# Changing an antibody Fv against a bacterial rhodanese domain

The starting design is an antibody Fv set against a bacterial rhodanese domain-containing protein.

Target: MAIVRLIEADILKTWLDNDEAIVIDVREPVEYEAEHIKGSHPIPLGELSESHLSIAHGKKIVLHCMLGKRGGAACTKLLDNNPKLDIYNLRGGICAWKEAGFPVEK

Starting design: VH: QVQLQQSGAELMKPGASVKISCKATGYTSTSFAMEWVKQRPGHGLEWIGEIFAGNDFINYNEKFKGKATFTADTSSNTAYMQLSSLTSEDSAVYYCARESLLYDGSYSYWGQGTSVTVSS VL: DIKMTQSPSSMYASLGERVTITCKASQDIRFLLSWFQQKPGKSPKTLIYRASILEDGVPSRFSGSGSGQDYSLTISSLEYEDMGIYYCLQDDSQRLTFGSGTKLEIK

Predicted structure:
């Protein structure tokens, strides 16, 4: 079983400000449409595959959901197939992002 | 009005296998997550693992790998847990549980429990 | 695995008394903690989730608090129906861990 790496919201903010990471939002479309992290890519957990990671173009890849559970499942699913992937789960999901004071878009 | 209905009590012999069902009613979904929990008499609650039905992901507690096997049928909103190679240590009440439909960290729904008794 | 140290393991309290039950996590679990009540022969019932949010239909005498590694469940004024076993649960990092439980009895 692969070990899922976590990243805190403040570090993700720094990575995004420096254009060092991309974000994949694994929530359902209605959740994404209600609010999301600017520039994040909506790919629901049930549709997610390794081929979607090509959008990173060498950047760090951070997956997230609302509170972290689905993001962790997404990371594990991908790492079980390819253990060398350089991916992270956003700890506490979009809720932690908002609690840290970082903006979301509609 | 969401309810989790589990299959009935089982009396089993050592070495046998048993399969417990947990059916969700009051909603339908293309995918769902379900937790499985063990409770032995005089012991607390122990997490067995979880299945994300419809998403090809199962996460077992390491202690239960090889003991428990999860499956699901998304068309009937039913999750299953099979316990293999039963011993007296497997005698317990088993619960299914899941988060609210909002995925907000609340484990609002619990099945009524399935008692498994393994004769010694 | 994240260990949850729940205390006390059992207690007696009087009607109307303020009761506090604690859980300590072996690491920061970022408010991802729930409290459950279990009565004899029944399934667990959620009281509190995300450390402090009261589940719908749960009496307001129940409250939860804490952050980081230290969490508490408080019953402000004990009622007879509050007898049972209380469990905490952490849901951080895909690993769920229950506390060992607190049996609450009324003297």
């Amino acid at each position: 079983m692969a070990i899922v790496r976590l990243i805190e919201a403040d570090i993700l903010k720094t990575w995004l400000d420096n254009d060092e990471a991309i974000v994949i939002d694994v929530r359902e479309p209605v959740e994404y449409e209600a609010e999301h992290i600017k520039g994040s890519h909506p790919i629901p957990l049930g549709e997610l595959s390794e081929s979607h990671l090509s959008i990173a173009h060498g950047k760090k890849i951070v997956l997230h959901c609302m509170l972290g559970k689905r993001g962790g499942a997404a990371c594990t699913k991908l790492l079980d197939n390819n253990p060398k992937l350089d991916i992270y789960n956003l700890r506490g999901g979009i809720c932690a992002w908002k609690e840290a004071g970082f903006p979301v878009e509609k | 009005q969401v309810q989790l209905q589990q299959s009935g009590a089982e009396l089993m012999k050592p070495g046998a296998s048993v399969k417990i069902s947990c059916k969700a009613t009051g909603y339908t979904s293309t995918s769902f997550a379900m937790e499985w929990v063990k409770q032995r008499p005089g012991h607390g609650l122990e997490w067995i693992g979880e299945i994300f039905a419809g998403n090809d992901f199962i996460n077992y507690n390491e202690k239960f790998k090889g003991k428990a096997t999860f499956t699901a049928d998304t068309s009937s909103n039913t999750a299953y847990m099979q316990l293999s190679s039963l011993t007296s240590e497997d005698s317990a009440v088993y619960y299914c549980a899941r988060e609210s439909l909002l995925y907000d960290g609340s484990y609002s729904y619990w099945g009524q429990g399935t008692s498994v008794t393994v004769s010694s | 695995d994240i260990k949850m140290t729940q205390s006390p393991s059992s207690m007696y309290a009087s009607l109307g008394e303020r009761v506090t039950i604690t859980c300590k996590a072996s690491q920061d679990i970022r408010f991802l903690l729930s409290w459950f009540q279990q009565k004899p022969g029944k399934s667990p019932k959620t009281l509190i989730y995300r450390a402090s949010i009261l589940e719908d239909g749960v009496p307001s005498r129940f409250s939860g608090s804490g952050s980081g590694q230290d969490y508490s469940l408080t019953i402000s004024s004990l009622e007879y129906e509050d007898m049972g076993i209380y469990y905490c649960l952490q849901d951080d990092s895909q690993r769920l861990t229950f506390g060992s439980g607190t049996k609450l009895e009324i003297k």

Heavy- and light-chain residues carry H: and L:, and target residues have no prefix. Numbering runs sequentially along each chain. All structures and binding effects here are computed, not measured.

Target Lys69 forms salt bridges with H:Glu35, H:Glu50 and L:Asp91, while Arg91 pairs with L:Asp28 and L:Asp92. CDR-H2 lies against Leu45 and the helix bearing Ala73, Thr76 and Lys77. H:Tyr103 rests on Arg70, and L:Arg50 on Leu67.

Each variant is compared with its parent, the best design up to that point.

## H:Ala33→Pro

Problem: H:Ala33 in CDR-H1 has no steady target contact. What does proline do here?

Solution: Computed binding goes down sharply, and no reliable pose emerges. Proline restricts the backbone and lacks an amide hydrogen, so it may distort the loop.

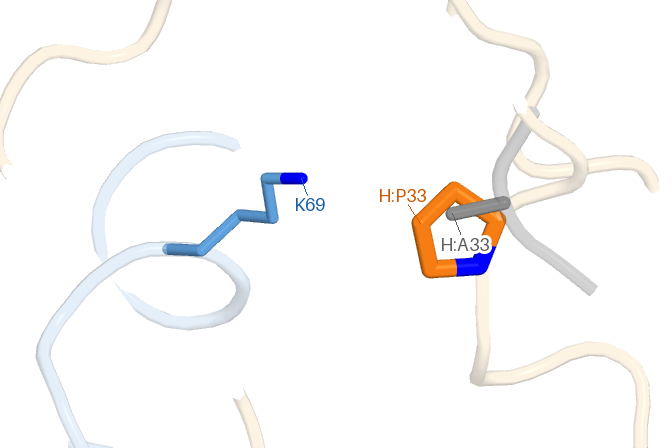
H:Ala33→Pro beside Lys69, with the old side chain gray, the new one orange and target residues blue. In every panel, a dashed line is a polar contact in that particular model; the text counts only contacts that most of the models share.

## H:Asp104→Gly

Problem: H:Asp104 in CDR-H3 only grazes Met66 and Leu67. Can it give up its side chain?

Solution: The change is predicted to impair binding severely, leaving the pose uncertain. Such light contacts hardly explain this, but glycine may loosen the loop.

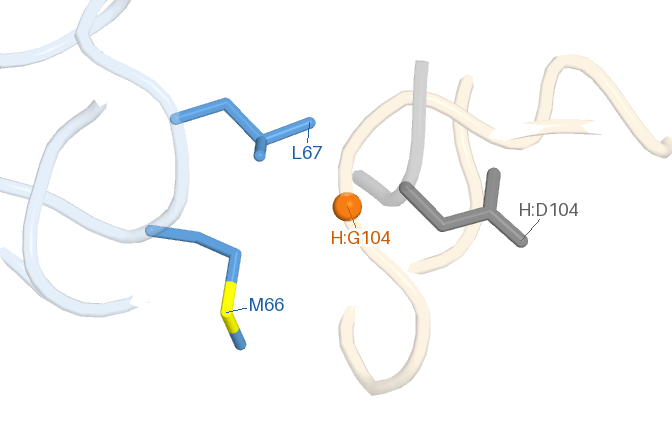
H:Asp104→Gly with Met66 and Leu67.

## L:Asp91→Trp

Problem: L:Asp91 in CDR-L3 forms a salt bridge with Lys69. How does tryptophan compare?

Solution: This variant is expected to be a much weaker binder and cannot be placed with confidence. The charge is gone, and the large ring may crowd the space around Lys69.

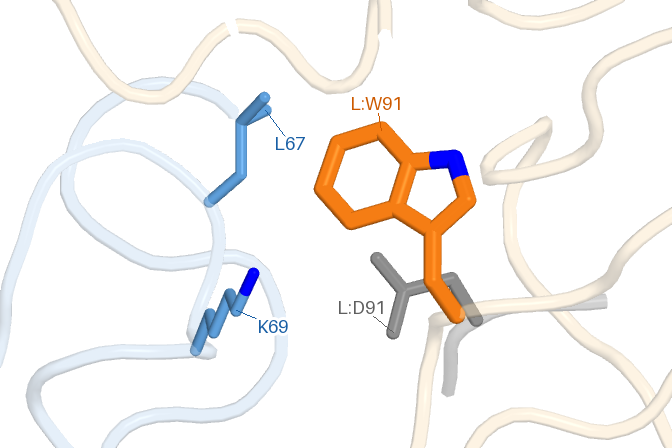
L:Asp91→Trp with Leu67 and Lys69.

## H:Asp56→Gly

Problem: H:Asp56 in CDR-H2 makes no lasting target contact. What follows from glycine?

Solution: The change is expected to enhance affinity and is carried forward. H:Gly56 brushes Lys77, and H:Ser31 gains a hydrogen bond to Glu28. Glycine may let the turn settle into a more favorable shape.

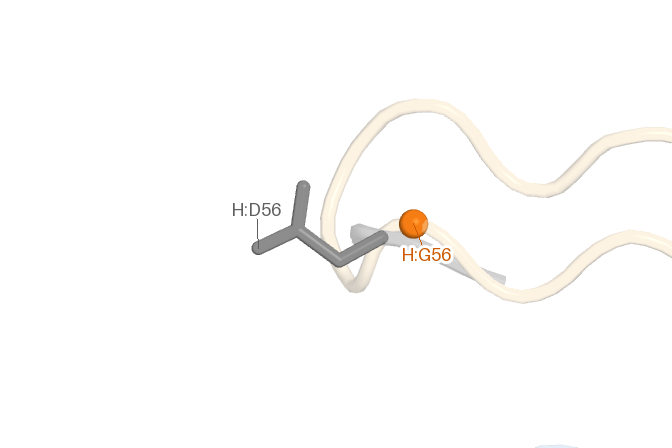
H:Asp56→Gly, with no target residue near enough to draw.

## L:Gln94→Trp

Problem: L:Gln94 in CDR-L3 hydrogen-bonds to Thr76. What happens with an aromatic ring instead?

Solution: Computed binding goes down. Tryptophan lies against Val4, Leu6 and Gly72, and L:Arg30 gains a salt bridge to Glu8. These apparently fail to offset the lost hydrogen bond or the added bulk.

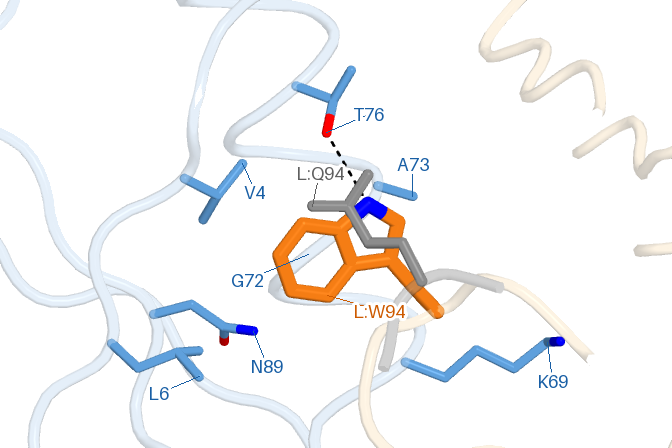
L:Gln94→Trp with nearby residues including Val4, Leu6, Gly72 and Thr76.

## H:Ala33→Pro, with H:Gly56 present

Problem: In the current parent, H:Ala33 lightly touches Lys69. How does proline fare in this setting?

Solution: It is predicted to impair binding. Proline now presses against Lys69, but its backbone constraints probably outweigh that contact.

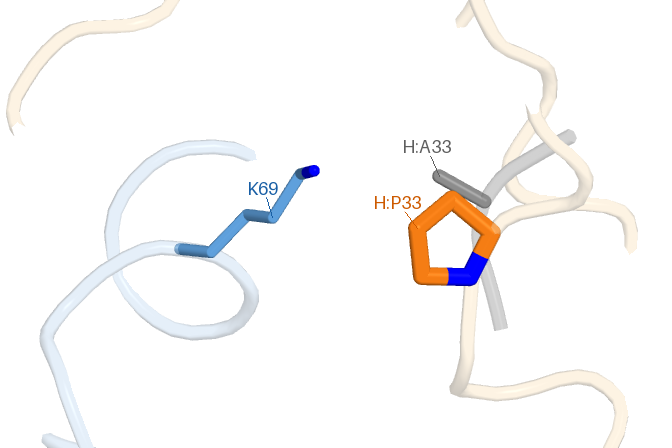
H:Ala33→Pro with Lys69.

## L:Leu32→Asn

Problem: L:Leu32 in CDR-L1 rests against Leu67. What does a polar amide do here?

Solution: Computed binding is about level, and the parent stays. Asparagine has no steady contact, and the L:Asp28–Arg91 backbone hydrogen bond and L:Asp91–Lys69 salt bridge disappear. Meanwhile H:Ser31 gains contacts with Leu45 and the Gly46 backbone, and H:Phe32 meets Glu28, perhaps compensating.

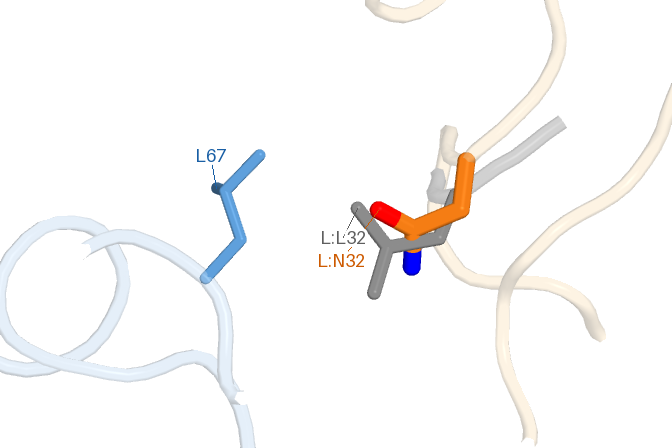
L:Leu32→Asn with Leu67.

## H:Asn55→Gly

Problem: H:Asn55 in CDR-H2 sits against Leu45. What is the effect of another glycine in this turn?

Solution: The change is expected to reduce affinity greatly, and the pose becomes unreliable. Losing the Leu45 contact may matter, as may the flexibility of consecutive glycines.

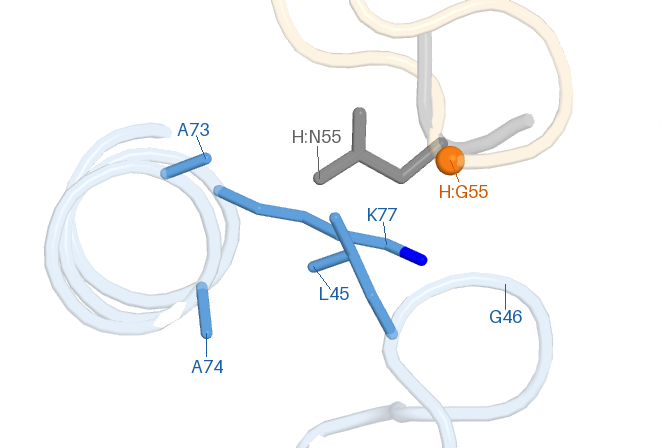
H:Asn55→Gly with Leu45, Gly46, Ala73, Ala74 and Lys77.

## H:Ser31→Asp + H:Tyr103→Arg + H:Gly105→Thr

Problem: H:Ser31 hydrogen-bonds to Glu28. In CDR-H3, H:Tyr103 lies on Glu31 and Arg70, while H:Gly105 skims Leu67. How does this combination fare?

Solution: Computed binding goes down steeply. H:Asp31 puts negative charge near Glu28, and H:Arg103 and H:Thr105 only graze Leu67, although H:Asp104 gains a hydrogen bond to its backbone. Repulsion and lost aromatic packing are plausible causes, but neither is isolated.

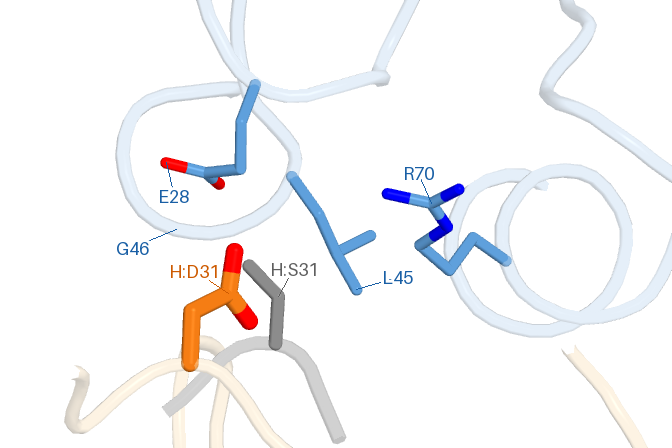
H:Ser31→Asp with Glu28, Leu45, Gly46 and Arg70.

## L:Ile53→Leu

Problem: L:Ile53 in CDR-L2 has no steady target contact. Does its isomer make a difference?

Solution: The variant is expected to be a stronger binder and becomes the parent. Leucine also stays clear of the target, so contacts do not explain the result.

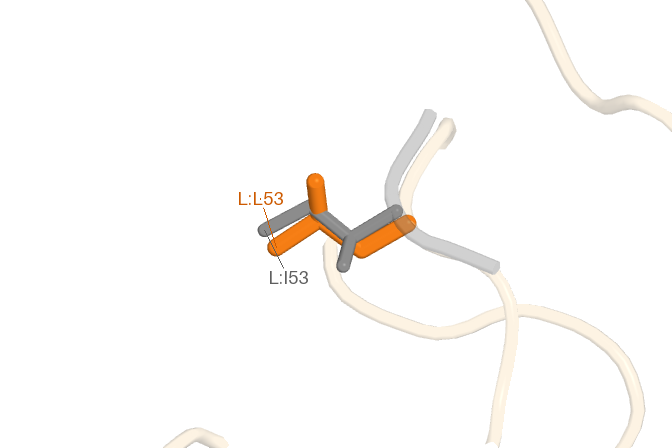
L:Ile53→Leu, with no target residue within drawing range.

## H:Glu50→Leu + H:Gly56→Ser + L:Arg30→Lys

Problem: H:Glu50 pairs with Lys69, H:Gly56 brushes Lys77, and L:Arg30 lies against the like-charged Arg91. What do these changes do together?

Solution: They are predicted to impair binding heavily. H:Leu50 scarcely reaches Lys69, H:Ser56 has no steady contact, and H:Tyr103 leaves Glu28. L:Lys30 stays against Arg91 and pairs with Glu8. The lost Lys69 salt bridge is a likely contributor, though it is not tested alone.

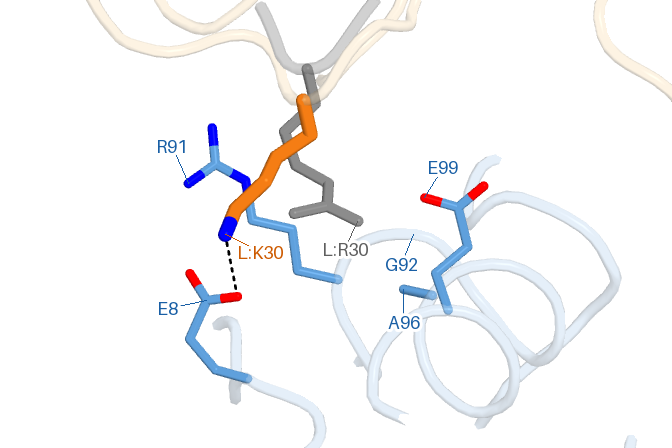
L:Arg30→Lys with Glu8, Arg91, Gly92, Ala96 and Glu99.

## H:Asn55→Thr + H:Glu99→Gly + L:Arg30→Leu

Problem: H:Asn55 touches Leu45 and makes a backbone hydrogen bond to Lys77. H:Glu99 in CDR-H3 grazes Lys69, and L:Arg30 lies against Arg91. What is the net effect?

Solution: The set is expected to reduce affinity. H:Thr55 keeps Leu45 but loses the hydrogen bond, and H:Gly99 has no steady contact. L:Leu30 meets Arg91 without repulsion and L:Phe31 gains Leu67, but H:Ser31 and H:Tyr103 both leave Glu28. The lost polar contacts may outweigh the gains, with no single change clearly responsible.

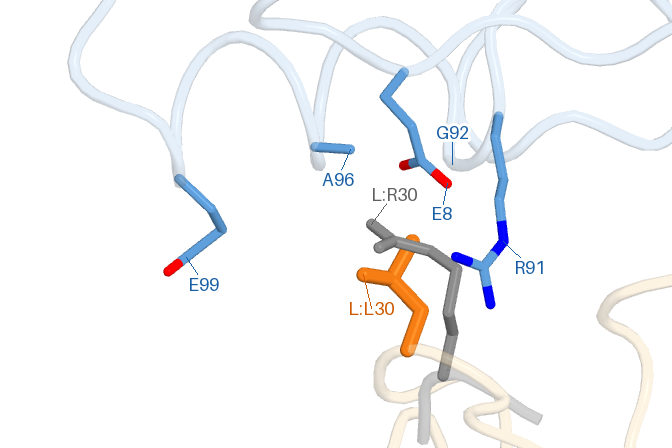
L:Arg30→Leu with Glu8, Arg91, Gly92, Ala96 and Glu99.

## H:Gly54→Ala + H:Phe57→Val + H:Asp104→Glu

Problem: H:Gly54 skims Gly46, H:Phe57 covers Met1, Ala73 and Thr76, and H:Asp104 grazes Leu67. How does resizing all three turn out?

Solution: Computed binding goes up, and all three changes are kept. H:Ala54 meets Leu45, while H:Val57 fits against Ala73, Thr76 and Lys77. The longer H:Glu104 lies along Met66 and Leu67 and forms a salt bridge with Arg70, despite nearby Glu31.

H:Tyr103 leaves Glu28, Glu31 and Arg70, but H:Phe32 gains Arg70, H:Leu101 gains Glu31, and H:Asn55 hydrogen-bonds to the Ala73 backbone. A closer fit and the new charge pair may both help, so the credit is shared.

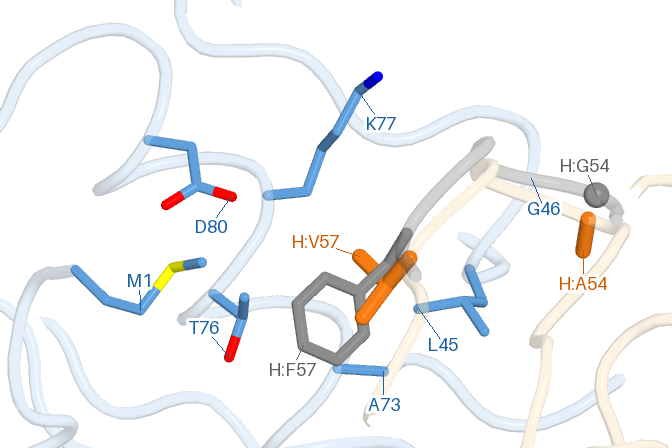
H:Phe57→Val and H:Gly54→Ala with nearby residues including Leu45, Ala73, Thr76 and Lys77.

## H:Phe52→Tyr

Problem: H:Phe52 in CDR-H2 lies across Lys69, Arg70 and Ala73. What does an added hydroxyl do?

Solution: Predicted affinity is essentially unchanged, and the parent is retained. Tyrosine keeps Arg70 and Ala73 but not Lys69. The H:Ala54–Leu45 contact and H:Glu104–Arg70 salt bridge also go, suggesting that neither is indispensable.

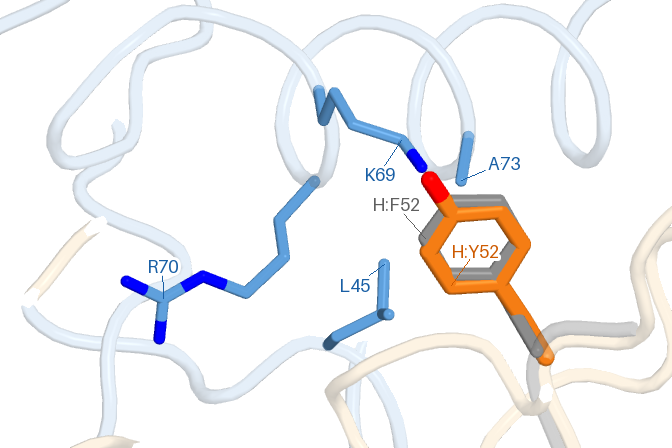
H:Phe52→Tyr with Leu45, Lys69, Arg70 and Ala73.

## L:Asp91→Ile

Problem: L:Asp91 touches Lys69 and pairs with its charge. How does a branched hydrophobic residue compare?

Solution: Computed binding holds about steady, so aspartate stays. Isoleucine only brushes Leu67 and Lys69, while L:Arg30 gains a salt bridge to Glu8. The charge at this position appears dispensable here, which points to bulk as tryptophan's likelier problem, although the parents differ.

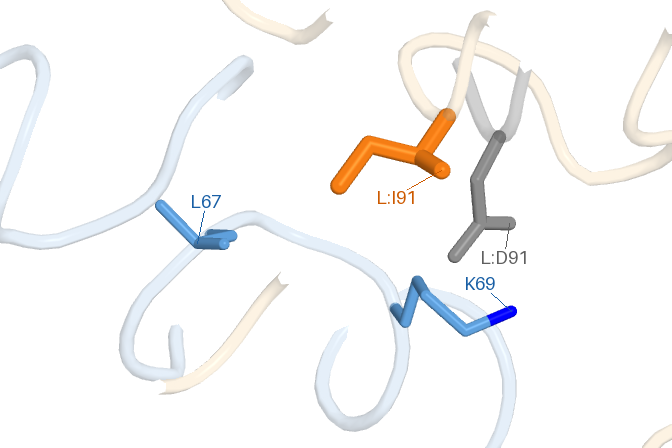
L:Asp91→Ile with Leu67 and Lys69.

## H:Ser29→Thr + H:Val57→Phe + L:Gln94→Trp

Problem: H:Ser29 in CDR-H1 grazes Glu28, H:Val57 touches Ala73, Thr76 and Lys77, and L:Gln94 rests on Gly72. What comes of enlarging all three?

Solution: This variant is expected to be a far weaker binder. H:Thr29 still grazes Glu28, H:Phe57 trades Lys77 for Met1, and L:Trp94 meets Val4 and Gly72. L:Arg30 pairs with Glu8. Two large rings may crowd the same helix, and the tryptophan is already unfavorable alone in an earlier parent, but their shares here are unknown.

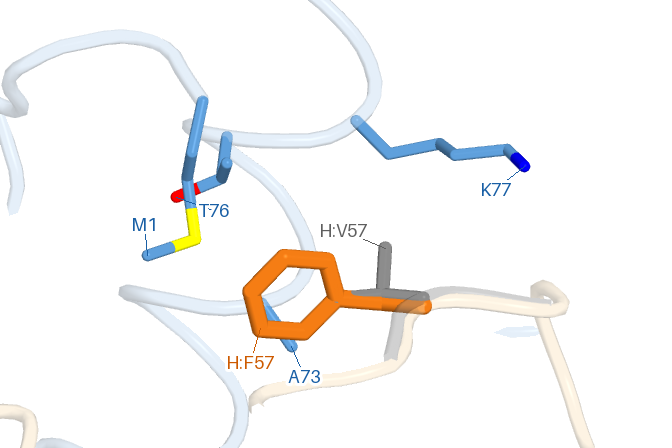
H:Val57→Phe with Met1, Ala73, Thr76 and Lys77.

## The resulting design

The best design carries H:Gly54→Ala + H:Asp56→Gly + H:Phe57→Val + H:Asp104→Glu + L:Ile53→Leu. It is expected to be a much stronger binder than the start, and its interface is modelled with confidence.

Final design: VH: QVQLQQSGAELMKPGASVKISCKATGYTSTSFAMEWVKQRPGHGLEWIGEIFAANGVINYNEKFKGKATFTADTSSNTAYMQLSSLTSEDSAVYYCARESLLYEGSYSYWGQGTSVTVSS VL: DIKMTQSPSSMYASLGERVTITCKASQDIRFLLSWFQQKPGKSPKTLIYRASLLEDGVPSRFSGSGSGQDYSLTISSLEYEDMGIYYCLQDDSQRLTFGSGTKLEIK

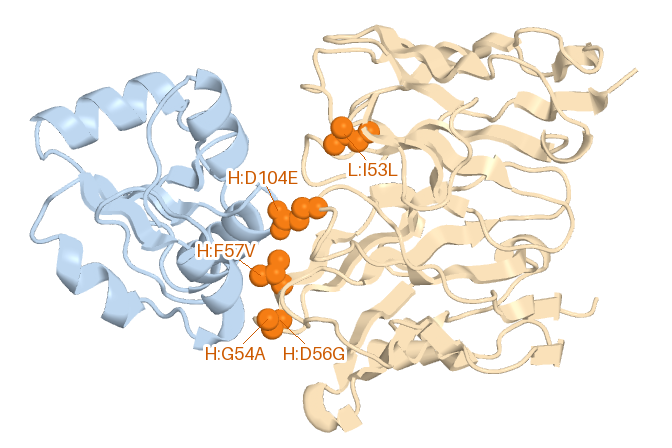
The final complex, with the target pale blue, the binder pale orange and side chains that differ from the start as orange spheres.

## What this target wants

The predictions favor acidic partners for the target's basic residues. H:Glu35 and H:Glu50 hold Lys69, L:Asp92 pairs with Arg91, and H:Glu104 reaches Arg70. L:Asp91 also pairs with Lys69, but isoleucine is tolerated there.

Along Leu45 and the Ala73–Lys77 stretch, they favor an aromatic ring at H:52, asparagine at H:55 and glycine at H:56. Compact hydrophobic residues at H:54 and H:57 are supported only as part of a combination. Elsewhere, H:Ser31 offers Glu28 a neutral hydrogen-bond donor, and leucine at L:53 is preferred to isoleucine for reasons the contacts leave open.

They disfavor proline at H:33, glycine at H:55 or H:104, and tryptophan at L:91 or L:94. Placing an acid beside Glu28 and removing the H:Glu50 charge also look risky, though each is seen only alongside other changes.